User: The target is Replication factor A protein 3 from Chytridiomycetes: MNTPRVNSELIGNFKGKTVRIVGRVLSSMEDGTTILESSDGGQVKVKLTSTNGFQQDLYVEVIGKVESDMSIIESSTVEFGDAMDIDSYNKMVLLSLQFPDLF

The starting binder is a nanobody: QVQLQESGGGLVQAGGSLRLSCAASGNNFRVFVMGWYRQAPGKERELVAGIVDEDSTVYADSVKGRFTISRDNAKNTVYLQMNSLKPEDTAVYYCAVLVLRRGSSGYFYDYWGQGTQVTVSS

Modelled complex:
Amino acid sequence: MNTPRVNSELIGNFKGKTVRIVGRVLSSMEDGTTILESSDGGQVKVKLTSTNGFQQDLYVEVIGKVESDMSIIESSTVEFGDAMDIDSYNKMVLLSLQFPDLF
Amino acid sequence: QVQLQESGGGLVQAGGSLRLSCAASGNNFRVFVMGWYRQAPGKERELVAGIVDEDSTVYADSVKGRFTISRDNAKNTVYLQMNSLKPEDTAVYYCAVLVLRRGSSGYFYDYWGQGTQVTVSS
Repeated sequence: MNTPRVNSELIGNFKGKTVRIVGRVLSSMEDGTTILESSDGGQVKVKLTSTNGFQQDLYVEVIGKVESDMSIIESSTVEFGDAMDIDSYNKMVLLSLQFPDLF
Repeated sequence: QVQLQESGGGLVQAGGSLRLSCAASGNNFRVFVMGWYRQAPGKERELVAGIVDEDSTVYADSVKGRFTISRDNAKNTVYLQMNSLKPEDTAVYYCAVLVLRRGSSGYFYDYWGQGTQVTVSS
């Protein structure tokens, strides 16, 4: 089964499910508490489990489970670096939710 | 609530063209994905085309090169230009949209039109 791609405007529909989200790190604390600026510009709280934190302003992909408060408990990450065409990524997220058979 | 009104269906000979329209109306919502599905008798509903904007579209393989999707954001209206129509394009065509409602942070909703019949005679 595909891991659905989400952003902050979409995440509520996925409570209890594993999702994929890409964002820019706004803050990341040593206890693993991380705030991402999602591809739609909104903020998503992520609790890291596999790493101690990220450098601010990196773009990262997080795979994790959406909690009832819309935060994500992380299970894996990929770092993309300090630049990304996040607007194009957001459009792909939107199409993938309505037309999942094509992605 | 969001309401969708499809129009533009009808009977056309093979090789002909039709243009479908779907207007979204209602209050306190923002449409961010619009698209078209179709369902022929005895078959499952299938995707035809979807659009976020002119640079972000998808098409079913069966319609690529023949159908073009577009949208007018000022009118919350999506269009499907269908060229080189074949009898196998005969179906009820449904407009579908993905929306955010004002005040519903983190949730999206999908809405569907009532459908418009397209019949392509051989």

Where does it sit?

Expert: It spans two helical stretches of the target, Ser8 to Phe14 and Lys91 to Gln98, along with loop residues Lys15 and Phe99 and strand residue Met70. All structures and binding effects here are model predictions, not experimental findings. Numbering is sequential along each chain, with no antibody scheme. Each variant is built on and compared with the parent, the best design so far.

User: Does Phe32Leu loosen the binder's hold on the target?

Expert: No, the predicted hold is firmer, and the edit is kept. In CDR1, phenylalanine rests against target Leu10 and Leu94, while leucine contacts only Leu94. The smaller hydrophobic side chain may fit more comfortably.

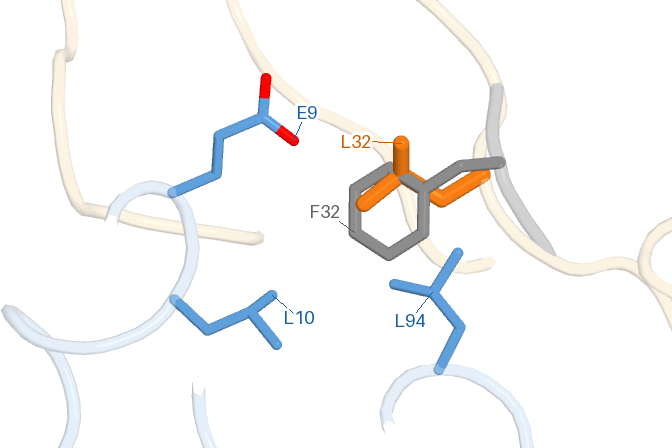
Phe32Leu near target Glu9, Leu10 and Leu94, with the old side chain gray, the new one orange and target residues blue. Only one of the repeated predictions is pictured each time, with dashes for its possible hydrogen bonds; the text follows the consensus of the predictions, so the two can differ.

User: Do Gly35Tyr and Gly106Ile together make it stick better?

Expert: No, predicted binding is far worse, with no reliable pose. In the parent, CDR1's Gly35 grazes target Gln98 and Phe99, and CDR3's Gly106 makes backbone hydrogen bonds with target Ile11 and Gly12. Added bulk could crowd either spot.

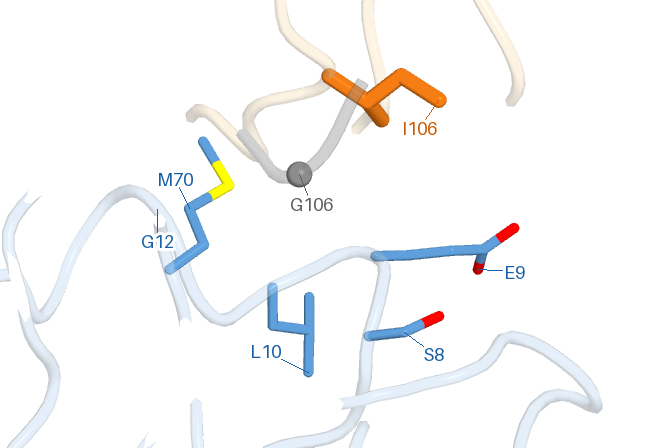
Gly106Ile overlaid on the parent's pose, near target Ser8, Glu9, Leu10, Gly12 and Met70.

User: Val58Asn with Asp110Arg: gain, loss or wash?

Expert: A predicted gain, and both edits carry forward. In CDR2, Val58 lies against target Leu95, Phe99, Leu102 and Phe103, whereas asparagine only brushes Leu95, Gln98 and Phe99. In CDR3, Asp110 has no steady partner, but arginine reaches the backbone of target Leu97 with a hydrogen bond. That bond may outweigh the lost packing, though neither edit is isolated.

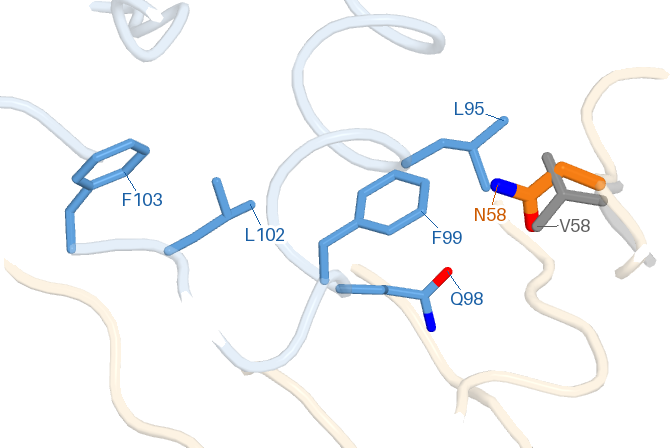
Val58Asn near target Leu95, Gln98, Phe99, Leu102 and Phe103.

User: Is Arg30Glu with Phe108Leu favourable or unfavourable?

Expert: Strongly unfavourable in the prediction, which finds no dependable pose. CDR1's Arg30 forms a salt bridge with target Glu9, so glutamate would put like charges together. CDR3's Phe108 nestles among target Leu10, Asn13, Phe14 and Leu97, a space leucine may underfill. Either change could be responsible.

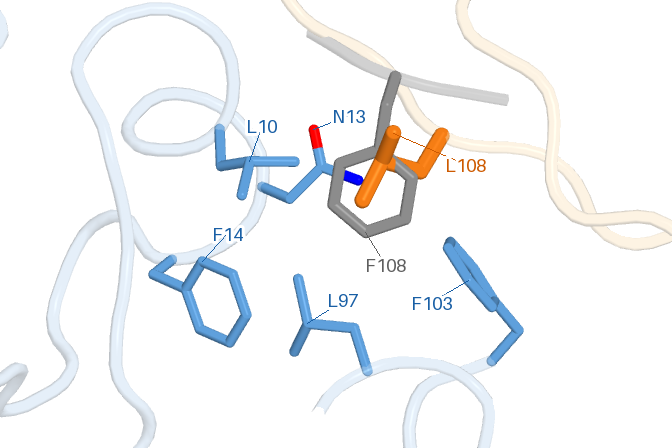
Phe108Leu near target Leu10, Asn13, Phe14, Leu97 and Phe103.

User: Does Gly106Leu enhance binding?

Expert: No, it greatly reduces predicted binding. The backbone hydrogen bond with target Gly12 survives, but the one with Ile11 goes. Lacking a side chain, glycine probably lets CDR3 approach closely enough, or bend far enough, to make both.

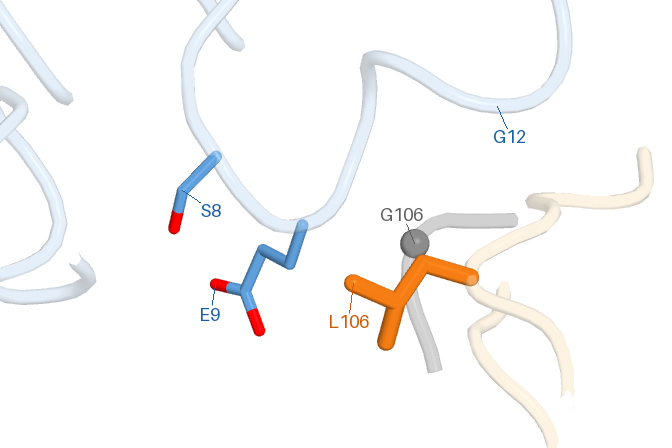
Gly106Leu near target Ser8, Glu9 and Gly12.

User: Does Thr57Asp with Gly106Lys weaken the hold?

Expert: Yes, the modelled hold is reduced. CDR2's position 57 only skims target Leu95 before and after. Lys106 lies against target Ile11 and Met70 and keeps the backbone bond with Gly12, but loses the one with Ile11. The echo of Gly106Leu points to position 106, though the aspartate may contribute.

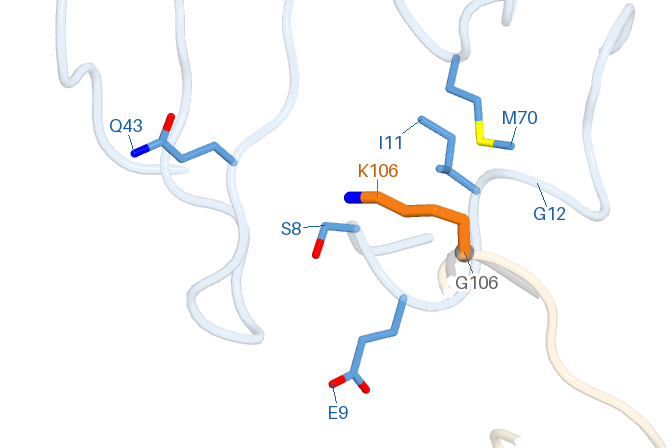
Gly106Lys near target Ser8, Glu9, Ile11, Gly12, Gln43 and Met70.

User: Does Ser105Ile make the binder stick better?

Expert: No, predicted binding stays roughly where it is, so the parent stands. Both side chains at this CDR3 position merely graze target Met70, so the added hydrophobic surface seems to have little to cover.

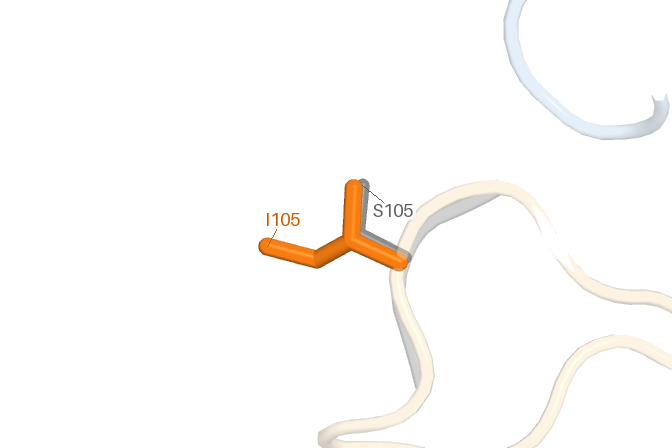
Ser105Ile, with no target residue close enough to be drawn.

User: Gain, loss or wash for Ser105Pro with Phe108Tyr?

Expert: A computed gain, and this becomes the parent. Pro105 still only brushes target Met70. Tyr108 keeps the ring's contacts with target Leu10, Asn13, Phe14 and Leu97, and its own backbone still bonds to Asn13. The contacts don't explain the gain. Proline may stiffen CDR3, or tyrosine's hydroxyl may suit the pocket's edge.

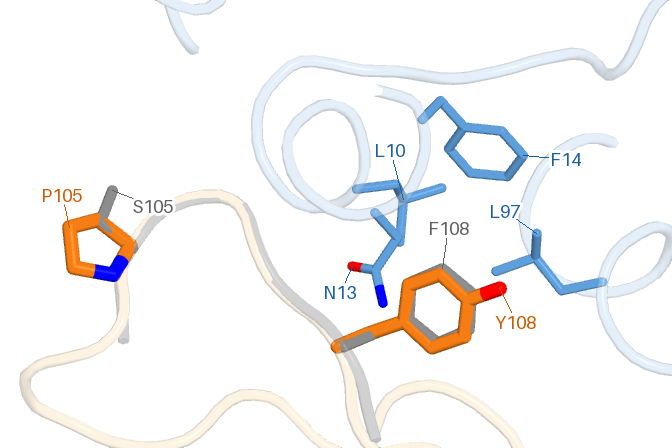
Phe108Tyr and Ser105Pro, with target Leu10, Asn13, Phe14 and Leu97.

User: Is the reversion Leu32Phe favourable?

Expert: It is predicted to be unfavourable. The ring adds target Leu10 and Leu97 to leucine's contact with Leu94, but the backbone of binder Met34 loses a hydrogen bond to target Gln98. The bulk may nudge CDR1 out of place. Leucine is preferred in both backgrounds despite touching less.

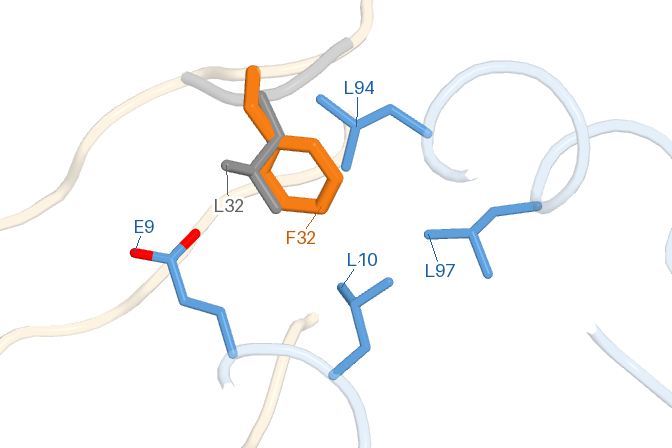
Leu32Phe near target Glu9, Leu10, Leu94 and Leu97.

User: Does Ile51Leu enhance binding?

Expert: No, predicted binding is essentially unaltered, and isoleucine stays. Either isomer at this CDR2 position makes only glancing contact with target Leu95 and Gln98.

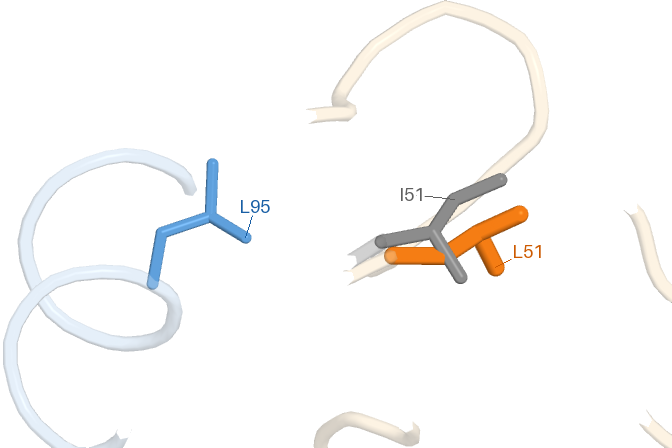
Ile51Leu near target Leu95.

User: Does Ser56Arg with Leu98Ile loosen the hold?

Expert: Yes, the predicted hold is much weaker, and no convincing pose emerges. CDR2's Ser56 sits against target Lys91, where arginine would add bulk and a like charge. CDR3's Leu98 leans on target Leu97, and isoleucine's branch near the backbone could disturb that fit. The two effects can't be separated.

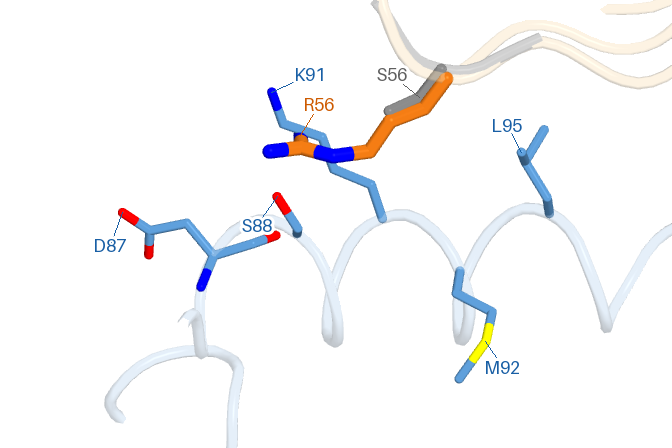
Ser56Arg overlaid on the parent's pose, near target Asp87, Ser88, Lys91, Met92 and Leu95.

User: Do Thr57Val and Tyr108Pro help it stick?

Expert: No, modelled binding is far worse, without a trustworthy pose. Thr57 hardly meets target Leu95, and valine is similar in shape. Tyr108Pro is the likelier cause: it removes the ring from among target Leu10, Asn13, Phe14 and Leu97, and constrains the backbone that bonds to Asn13.

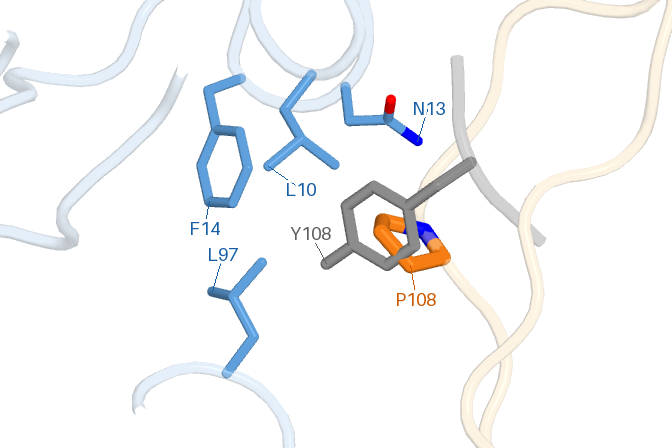
Tyr108Pro near target Leu10, Asn13, Phe14 and Leu97.

User: Asn58Leu: gain, loss or wash?

Expert: A predicted wash, so asparagine stays. In this parent it rests on target Phe99, and leucine also covers Leu95, Leu102 and Phe103. Binder Tyr37 gains contact with target Phe99, binder Leu47 with target Leu102, and binder Arg110 bonds to target Gln98. However, Gln98 loses its backbone bond from binder Met34 and its contact with Leu47. The gains and losses appear to cancel.

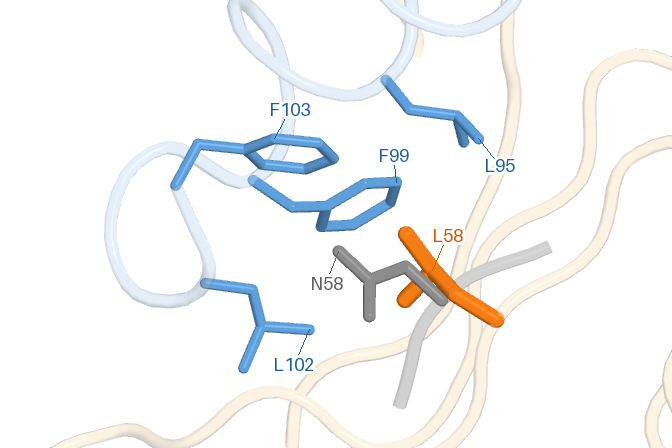
Asn58Leu near target Leu95, Phe99, Leu102 and Phe103.

User: Is Gly50Ser with Leu98Arg favourable or unfavourable?

Expert: Very unfavourable, as modelled. CDR2's Gly50 skims target Leu95 and Gln98, and serine only Leu95. Arg98 still lies against target Leu97, but brings a charge to a hydrophobic contact. Binder Met34 and Leu47 again lose their contacts with target Gln98. Since Asn58Leu tolerates those losses, they may not be the whole explanation, and either edit could be at fault.

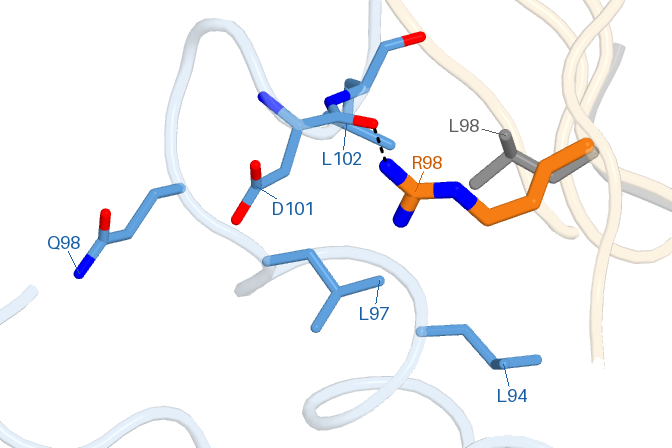
Leu98Arg near target Leu94, Leu97, Gln98, Asp101 and Leu102.

User: Does Asp53Pro with Gly106Leu enhance binding?

Expert: No, predicted binding falls sharply, and the pose is uncertain. Proline cannot make the salt bridge that CDR2's Asp53 forms with target Lys91. Gly106Leu alone is already very costly in an earlier parent, where it loses the backbone bond with target Ile11, so the proline's share is unknown.

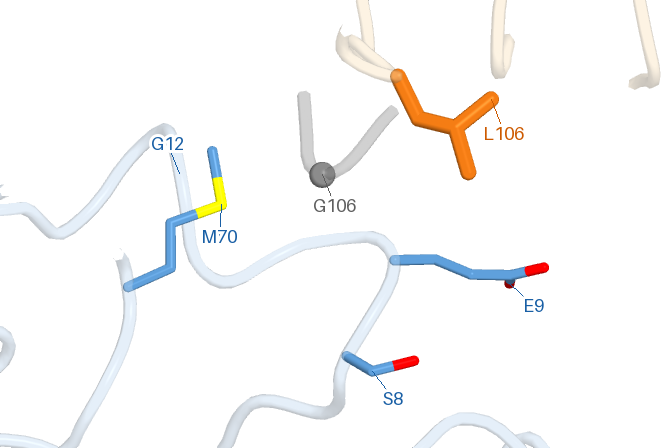
Gly106Leu overlaid on the parent's pose, near target Ser8, Glu9, Gly12 and Met70.

User: Does Thr57Phe reduce the hold?

Expert: No, the predicted hold is about the same, and threonine stays. Even a large ring only brushes target Leu95, suggesting that this side chain points away from the interface.

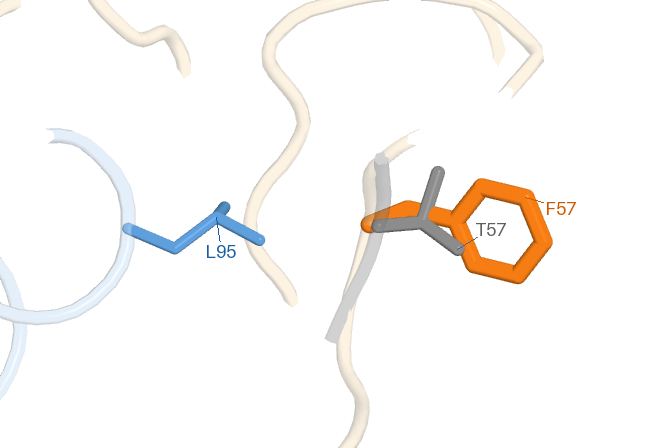
Thr57Phe near target Leu95.

User: Which design is best overall?

Expert: The one carrying Phe32Leu, Val58Asn, Ser105Pro, Phe108Tyr and Asp110Arg. It is predicted to bind far better than the start, with a confidently modelled interface.

Its sequence is: QVQLQESGGGLVQAGGSLRLSCAASGNNFRVLVMGWYRQAPGKERELVAGIVDEDSTNYADSVKGRFTISRDNAKNTVYLQMNSLKPEDTAVYYCAVLVLRRGSPGYYYRYWGQGTQVTVSS

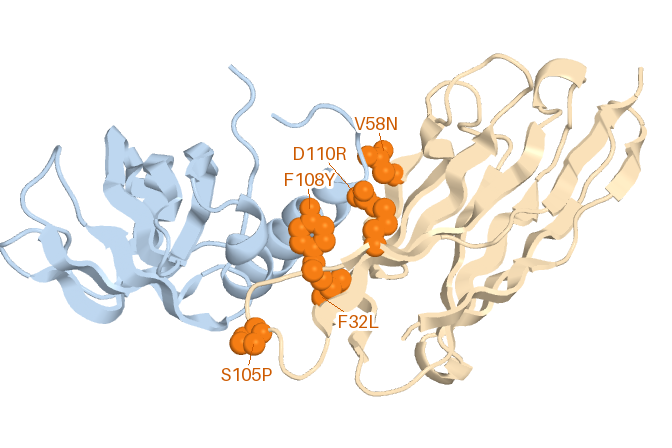
The final complex, with the target pale blue, the binder pale orange and side chains that differ from the start as orange spheres.

User: What does this target want from a binder?

Expert: The predictions favor a CDR3 that pairs backbone to backbone with the target, Gly106 with Ile11 and Gly12, and Tyr107 with Glu9. They favor an aromatic ring at binder position 108, among target Leu10, Asn13, Phe14 and Leu97. On the other helix, they favor moderate hydrophobic side chains, with binder Leu32 on target Leu94 and binder Leu98 on target Leu97. Binder Arg110 bonds to the Leu97 backbone, while binder Met34, Tyr37 and Leu47 surround target Gln98.

Complementary charges flank the site: binder Arg30 with target Glu9, and binder Asp53 with target Lys91. The support for these, and for positions 98, 108 and 110, comes from paired edits, so it is less direct.

The predictions argue most clearly against replacing Gly106 or putting phenylalanine at 32, and more tentatively against losing the ring at 108 or placing like charges opposite target Glu9 or Lys91. Single hydrophobic substitutions at binder positions 51, 57, 58 and 105 bring no predicted benefit.